# Design review: a minibinder against bacterial aspartate kinase

The binder covers an exposed β-strand edge of bacterial aspartate kinase, together with the neighbouring loops and a short helix. Its fourth strand pairs with that edge, while its second helix lies alongside.

Target sequence: MKLSRYPETLAVVRLGPGSEVPGWAESSSIFSVTATATETSVVCAARSVPTKAAARRPLTAFEVEGPRDLALTGVLAGLLAPLAEAEISVFALSTYDTEWLLVPGADAERATEAWRDAGHEVVAAVPVSPAGATGGKSSHPRSGKGSKK

Starting binder: PTYAAAFEEAAARLRLDIEVLRARDMGEAGSLREMRLSGERVDLNAYFDPRTGLYVVHLLARRPTRRVAREMTHKAHEMVRLLEQ

A model of the two together, with the target as the first chain:
């Protein structure tokens, strides 16, 4: 499989069930919410999360290129087994179009090596704007500059 | 009540279209289902595992506007609330 490593530094924040997403999480270039009966979890830019918030950070995101069907289920197992053997924690996020794997930032290089040793290709995410800016599923690559510091 | 009917009823109340993307036979437990829930500025995924009865409502967006992020999150929570009744 081919994985694209994104330059964003992300966090996973656990909120109570039904919790409104804090405004600081909504301006993230990669934004995810997972809701169940007992939990709301938010993925967003790590720099936006208040220092005292209960969060796991920093995380590095890898996007999986490939089919999203039954073959993807088998592919996901092949991606997770090398990480488990290397004792690397992972959060897996599924969308309609693709899979995302988040690992601790400190483990990003080890994860890359483990995947390559298992025969997967790992590359840097490529900017897609006409001027070479980073592209994604969003319509415009202008988010997450952090210029307010 | 069956979870298929519950998802359809909740989606209708929230004015979301529902589409079953995959249904996998898990044998005696029933079918594992992946669904898309969509509407104006809202695109969610839902997953139901008949072996455990657990479900998840999930979204991921790239560079959403604040309005879109709030609306998608609100719809996700309303789905969960309606499924839990």
């Amino acid at each position: 499989m081919k994985l694209s490593r994104y330059p964003e530094t992300l966090a996973v924040v656990r909120l109570g069930p039904g919790s409104e997403v804090p405004g600081w999480a909504e301006s993230s270039s990669i934004f995810s919410v997972t809701a169940t009966a007992t939990e709301t979890s938010v993925v967003c830019a790590a720099r936006s999360v208040p220092t005292k918030a209960a969060a796991r950070r920093p995380l590095t995101a890898f996007e999986v290129e490939g089919p999203r069907d039954l073959a993807l289920t088998g592919v996901l197992a092949g991606l997770l087994a090398p990480l488990a053997e290397a004792e690397i924690s992972v959060f897996a996020l599924s969308t309609y179009d693709t899979e995302w794997l988040l690992v601790p930032g400190a483990d990003a290089e080890r994860a890359t090596e483990a995947w390559r040793d298992a025969g997967h290709e790992v590359v840097a995410a490529v900017p897609v704007s006409p001027a070479g800016a980073t592209g994604g599923k969003s319509s415009h690559p202008r988010s997450g500059k952090g210029s307010k510091k | 009540p069956t979870y298929a009917a519950a998802f359809e009823e909740a989606a209708a109340r929230l004015r979301l279209d529902i589409e079953v993307l995959r249904a996998r036979d898990m044998g005696e437990a029933g079918s594992l289902r992946e669904m898309r829930l969509s509407g104006e500025r809202v695109d969610l995924n839902a997953y139901f595992d008949p072996r455990t009865g657990l479900y998840v409502v999930h979204l991921l967006a790239r560079r959403p506007t604040r309005r879109v992020a709030r609306e998608m999150t609100h719809k996700a929570h309303e789905m969960v609330r309606l499924l839990e009744q």

All structures and effects described here are predictions from a structural model, plausible but not verified by experiment.

## 1. Positions 58 and 69

With asparagine in place of His58 and methionine in place of Ala69, the binder underperforms the starting design in silico. On the pairing strand, His58 hydrogen-bonds to target Thr34 and the backbone of target Val33 and Ser94, whereas asparagine only grazes them. Methionine keeps alanine's helix contacts. The starting design remains the running best.

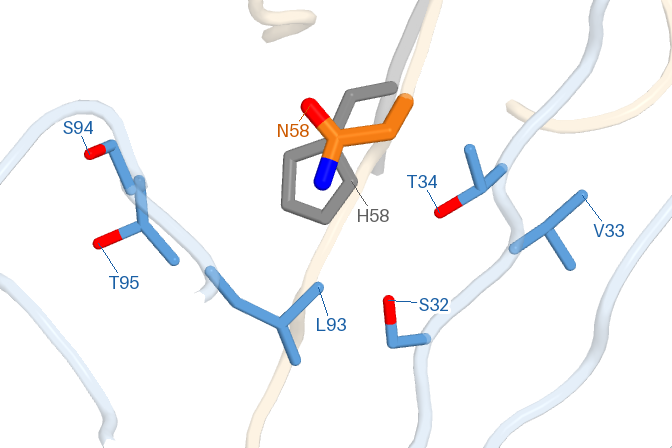
Asparagine (orange) in place of His58 (gray), with target residues including Val33, Thr34 and Ser94 in blue. Throughout, dashed lines are the polar contacts of just the one model drawn; a bond that most other predictions lack is treated as absent in the text.

## 2. Positions 58 and 59

Asparagine in place of His58 and glycine in place of Leu59 leave predicted binding essentially unchanged. Here asparagine reaches the backbone of target Ser94. Glycine gives up leucine's packing against target Phe31, Ser32 and Val33 but preserves the backbone hydrogen bonds, suggesting that the leucine side chain is dispensable.

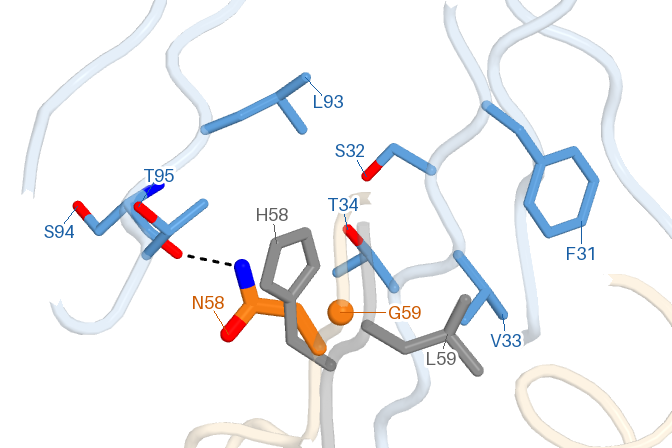
Asparagine in place of His58 and glycine in place of Leu59, beside target Phe31 to Thr34 and Ser94.

## 3. Positions 58 and 69

Glutamine in place of His58, with arginine in place of Ala69, is expected to hurt greatly. Glutamine retains only the bond to target Thr34. Arginine reaches target Ala25 and Ser27, the binder shifts, and its Leu59 loses side-chain contact with the target strand.

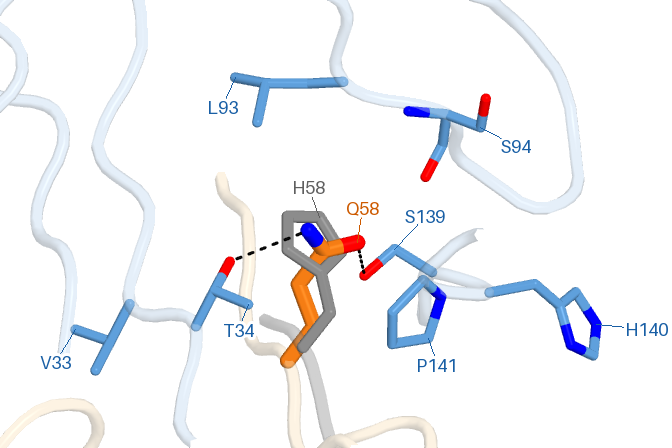
Glutamine in place of His58, near target Val33, Thr34, Leu93 and Ser94.

## 4. Positions 58 and 74

This candidate has asparagine in place of His58 and arginine in place of His74, and it roughly matches the running best in silico. Asparagine hydrogen-bonds to target Ser32, Thr34 and the Val33 backbone, apparently an adequate exchange for histidine's bonds. Helix position 74 has no lasting target contact with either side chain.

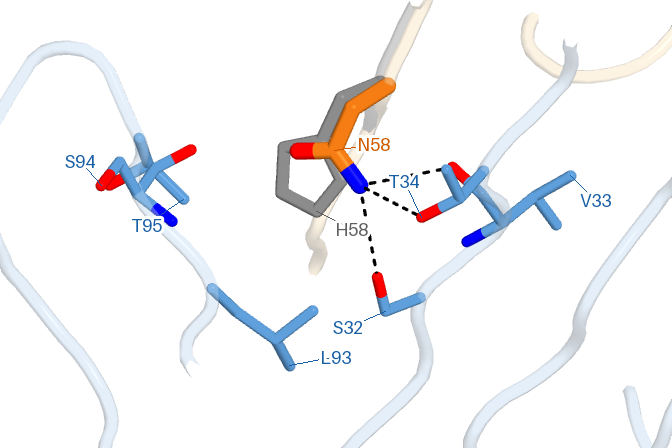
Asparagine in place of His58, facing target Ser32, Val33 and Thr34.

## 5. Positions 59 and 74

With alanine in place of Leu59 and arginine in place of His74, predicted binding is improved. Alanine keeps the backbone bonds to target Ser32 and Val33. The binder resettles, bringing its Met72 against target Phe31 and its Val80 against target Ala37. Since Arg74 makes no steady contact, a plausible reading is that less bulk at 59 lets the helix approach, though neither substitution is tested alone. Both are carried forward in the new running best.

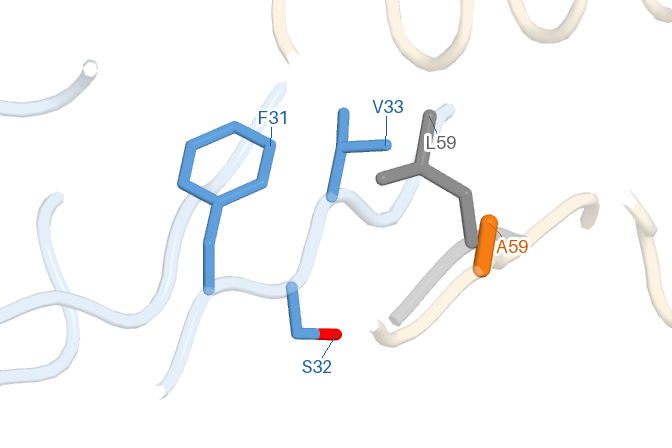
Alanine in place of Leu59, opposite target Phe31, Ser32 and Val33.

## 6. Positions 21 and 55

Tyrosine in place of Leu21, together with glutamine in place of Tyr55, is computed to be unfavorable. Position 21, on the first strand, has no stable target contact before or after, and position 55 only brushes target Ala35 and Thr36. The contacts do not explain the loss.

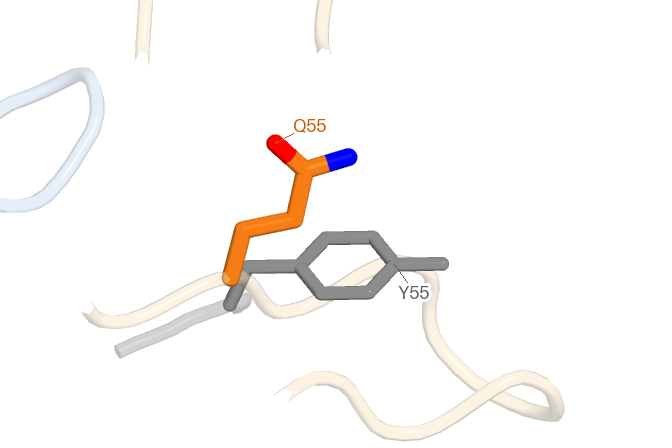
Glutamine in place of Tyr55, with no target residue close enough to draw.

## 7. Positions 66 and 72

Tyrosine in place of Arg66 and valine in place of Met72 sharply reduce predicted binding. Both sit on the binder's second helix. Tyrosine meets target Gly23 instead of the acidic Glu26, a natural partner for arginine, and valine appears too short to reach target Phe31. Either loss could matter.

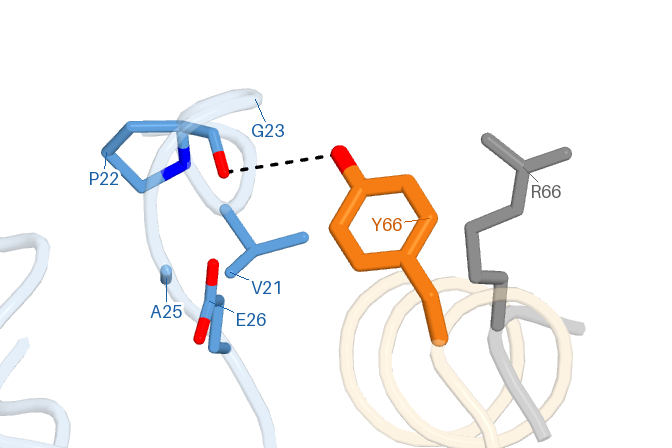
Tyrosine in place of Arg66, near target Gly23 and Glu26.

## 8. Positions 59 and 80

A candidate with glutamate in place of Ala59 and isoleucine in place of Val80 underperforms badly in silico. The backbone bonds at 59 survive, but the binder moves, and isoleucine lacks valine's contact with target Ala37. A charge beside the nonpolar target Val33 may be costly.

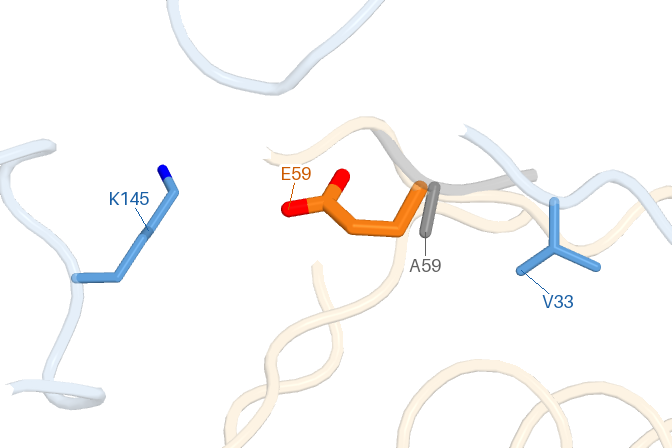
Glutamate in place of Ala59, with target Val33 and Lys145.

## 9. Positions 64 and 80

Histidine in place of Pro64 and tyrosine in place of Val80 are expected to hurt severely. In the running best, the loop proline rests on target Phe31 and the valine fits against target Ala35 to Ala37. The candidate cannot be placed reliably, so lost loop rigidity and crowding by tyrosine are only possibilities.

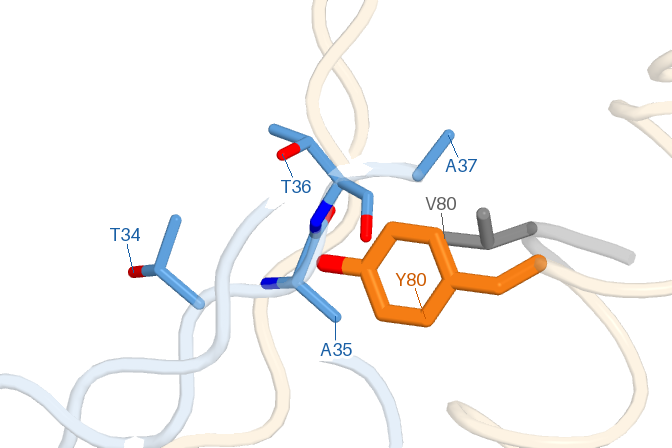
Tyrosine in place of Val80, laid onto the running best's pose beside target Thr34 to Ala37.

## 10. Positions 58 and 69

Glutamine in place of His58 and arginine in place of Ala69, now alongside Ala59 and Arg74, reduce predicted binding. Glutamine bonds to target Thr34 but misses the Ser94 backbone. Arginine bonds to target Ala25 and Ser27, yet the binder shifts and its Ala59 loses the bond to target Ser32. The new bonds may come at the expense of strand pairing.

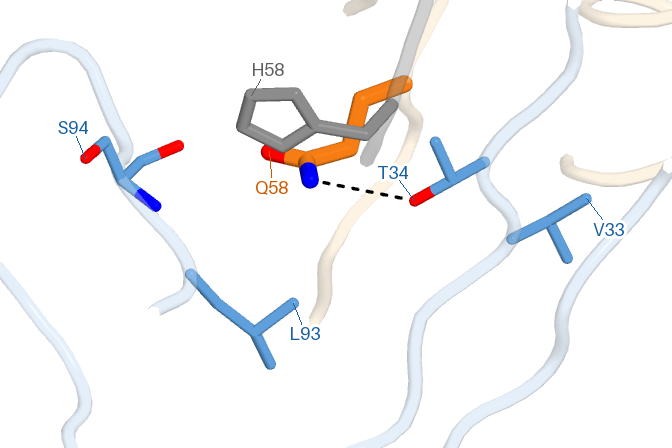
Glutamine in place of His58, beside target Thr34 and Ser94.

## 11. Positions 70 and 77

Serine in place of Arg70, combined with arginine in place of His77, is computed to be unfavorable. Serine forfeits the salt bridge to target Glu26 and most contact with target Val21. Further along the helix, Arg77 adds hydrogen bonds to the backbone of target Gly16, Pro17 and Ser19, which either fail to compensate or carry their own cost.

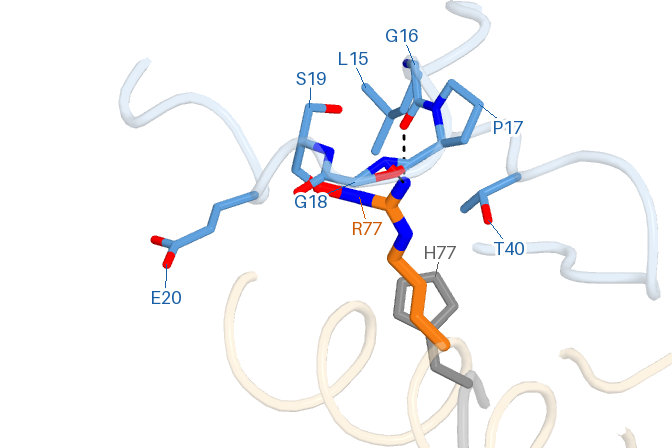
Arginine in place of His77, against target Leu15 to Glu20 and Thr40.

## 12. Positions 21 and 64

With isoleucine in place of Leu21 and aspartate in place of Pro64, predicted binding is greatly reduced. No dependable binding geometry emerges. Binder Leu21 has no steady contact to lose, so suspicion falls on exchanging proline for a charge beside the aromatic target Phe31.

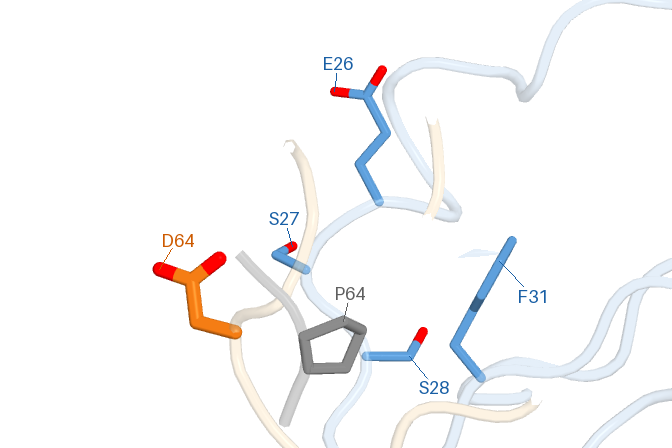
Aspartate in place of Pro64, laid onto the running best's pose near target Glu26, Ser27, Ser28 and Phe31.

## 13. Positions 61 and 80

Glycine in place of Ala61 and leucine in place of Val80 are computed to be highly unfavorable. The binder's placement becomes uncertain. Glycine might loosen the strand where it pairs with the backbone of target Phe31, and leucine might be too large for valine's site on target Ala35 to Ala37.

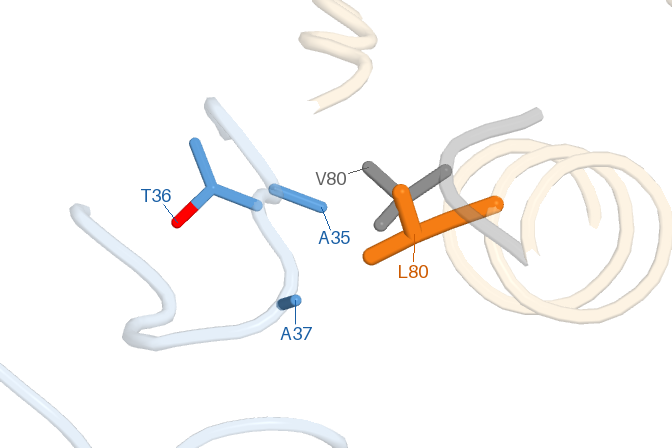
Leucine in place of Val80, with target Ala35, Thr36 and Ala37.

## 14. Positions 59 and 60

Given leucine in place of Ala59 and valine in place of Leu60, the binder underperforms by a wide margin in silico. Leu60 spans target Ser32, Thr95 and Trp100, whereas the shorter valine touches target Ile30 and Thr95. Position 59 keeps its backbone bonds, but the binder shifts and its His58 releases target Ser94.

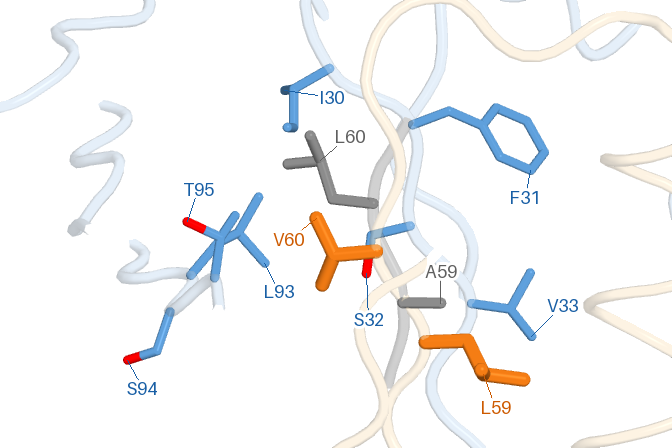
Valine in place of Leu60 and leucine in place of Ala59, near target Ile30 to Val33 and Thr95.

## 15. Positions 59 and 72

Leucine in place of both Ala59 and Met72 is expected to hurt substantially. Leu59 now touches target Phe31, while position 72 loses its hold on that ring. The binder moves, shedding contacts with target Thr36, Ser94 and Thr95. Target Phe31 may be better served by methionine reaching from the helix.

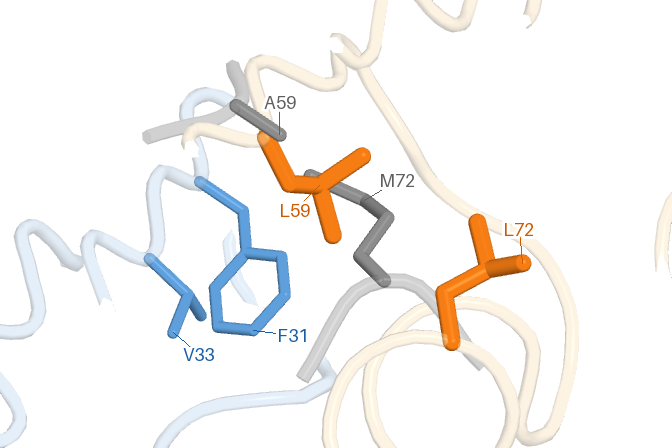
Leucine in place of Ala59 and Met72, beside target Phe31 and Val33.

## 16. Positions 58 and 77

With asparagine in place of both His58 and His77, the candidate outperforms the running best in silico. Asn58 preserves the contacts with target Thr34 and Ser94. Asn77 keeps the bond to target Thr40 and adds bonds to the backbone of target Gly18 and Ser19. A compact amide suits such a loop, and Asn58 brings no gain in earlier pairings, so Asn77 is the likelier, though unproven, contributor. Both substitutions are kept.

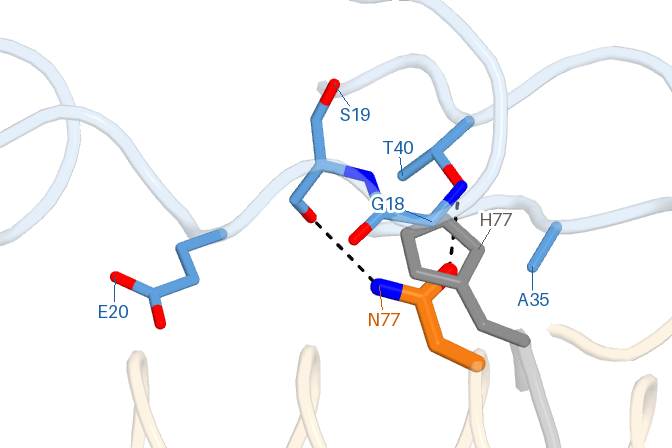
Asparagine in place of His77, near target Gly18, Ser19 and Thr40.

## The resulting design and the target's preferences

Candidate 16 is the best overall. It carries Asn58, Ala59, Arg74 and Asn77, its interface is modelled with confidence, and its predicted binding is greatly improved over the start.

Final binder: PTYAAAFEEAAARLRLDIEVLRARDMGEAGSLREMRLSGERVDLNAYFDPRTGLYVVNALARRPTRRVAREMTRKANEMVRLLEQ

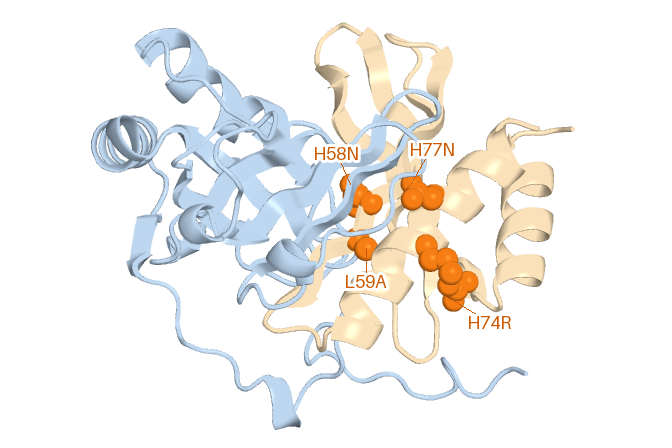
The final complex, with the target pale blue, the binder pale orange and the substituted side chains as orange spheres.

The predictions favor a binder strand whose backbone at 57, 59 and 61 pairs with target Ala35, Val33 and Phe31. Along it, they favor asparagine or histidine at 58 for target Thr34 and Ser94, a small alanine at 59, and leucine at 60 to reach target Trp100.

Beyond the strand, they favor binder Pro64 and Met72 around target Phe31, and arginines at 66 and 70 beside target Glu26, with a small residue at 69. A short amide at 77 suits the target's Gly18–Ser19 loop, and valine at 80 suits target Ala35 to Ala37.

Candidates with more bulk at 69 or 80, an acid at 59, glycine at 61, or a replacement for Pro64 or Met72 all fare worse in silico. Because these substitutions come in pairs, each is a caution rather than an isolated effect.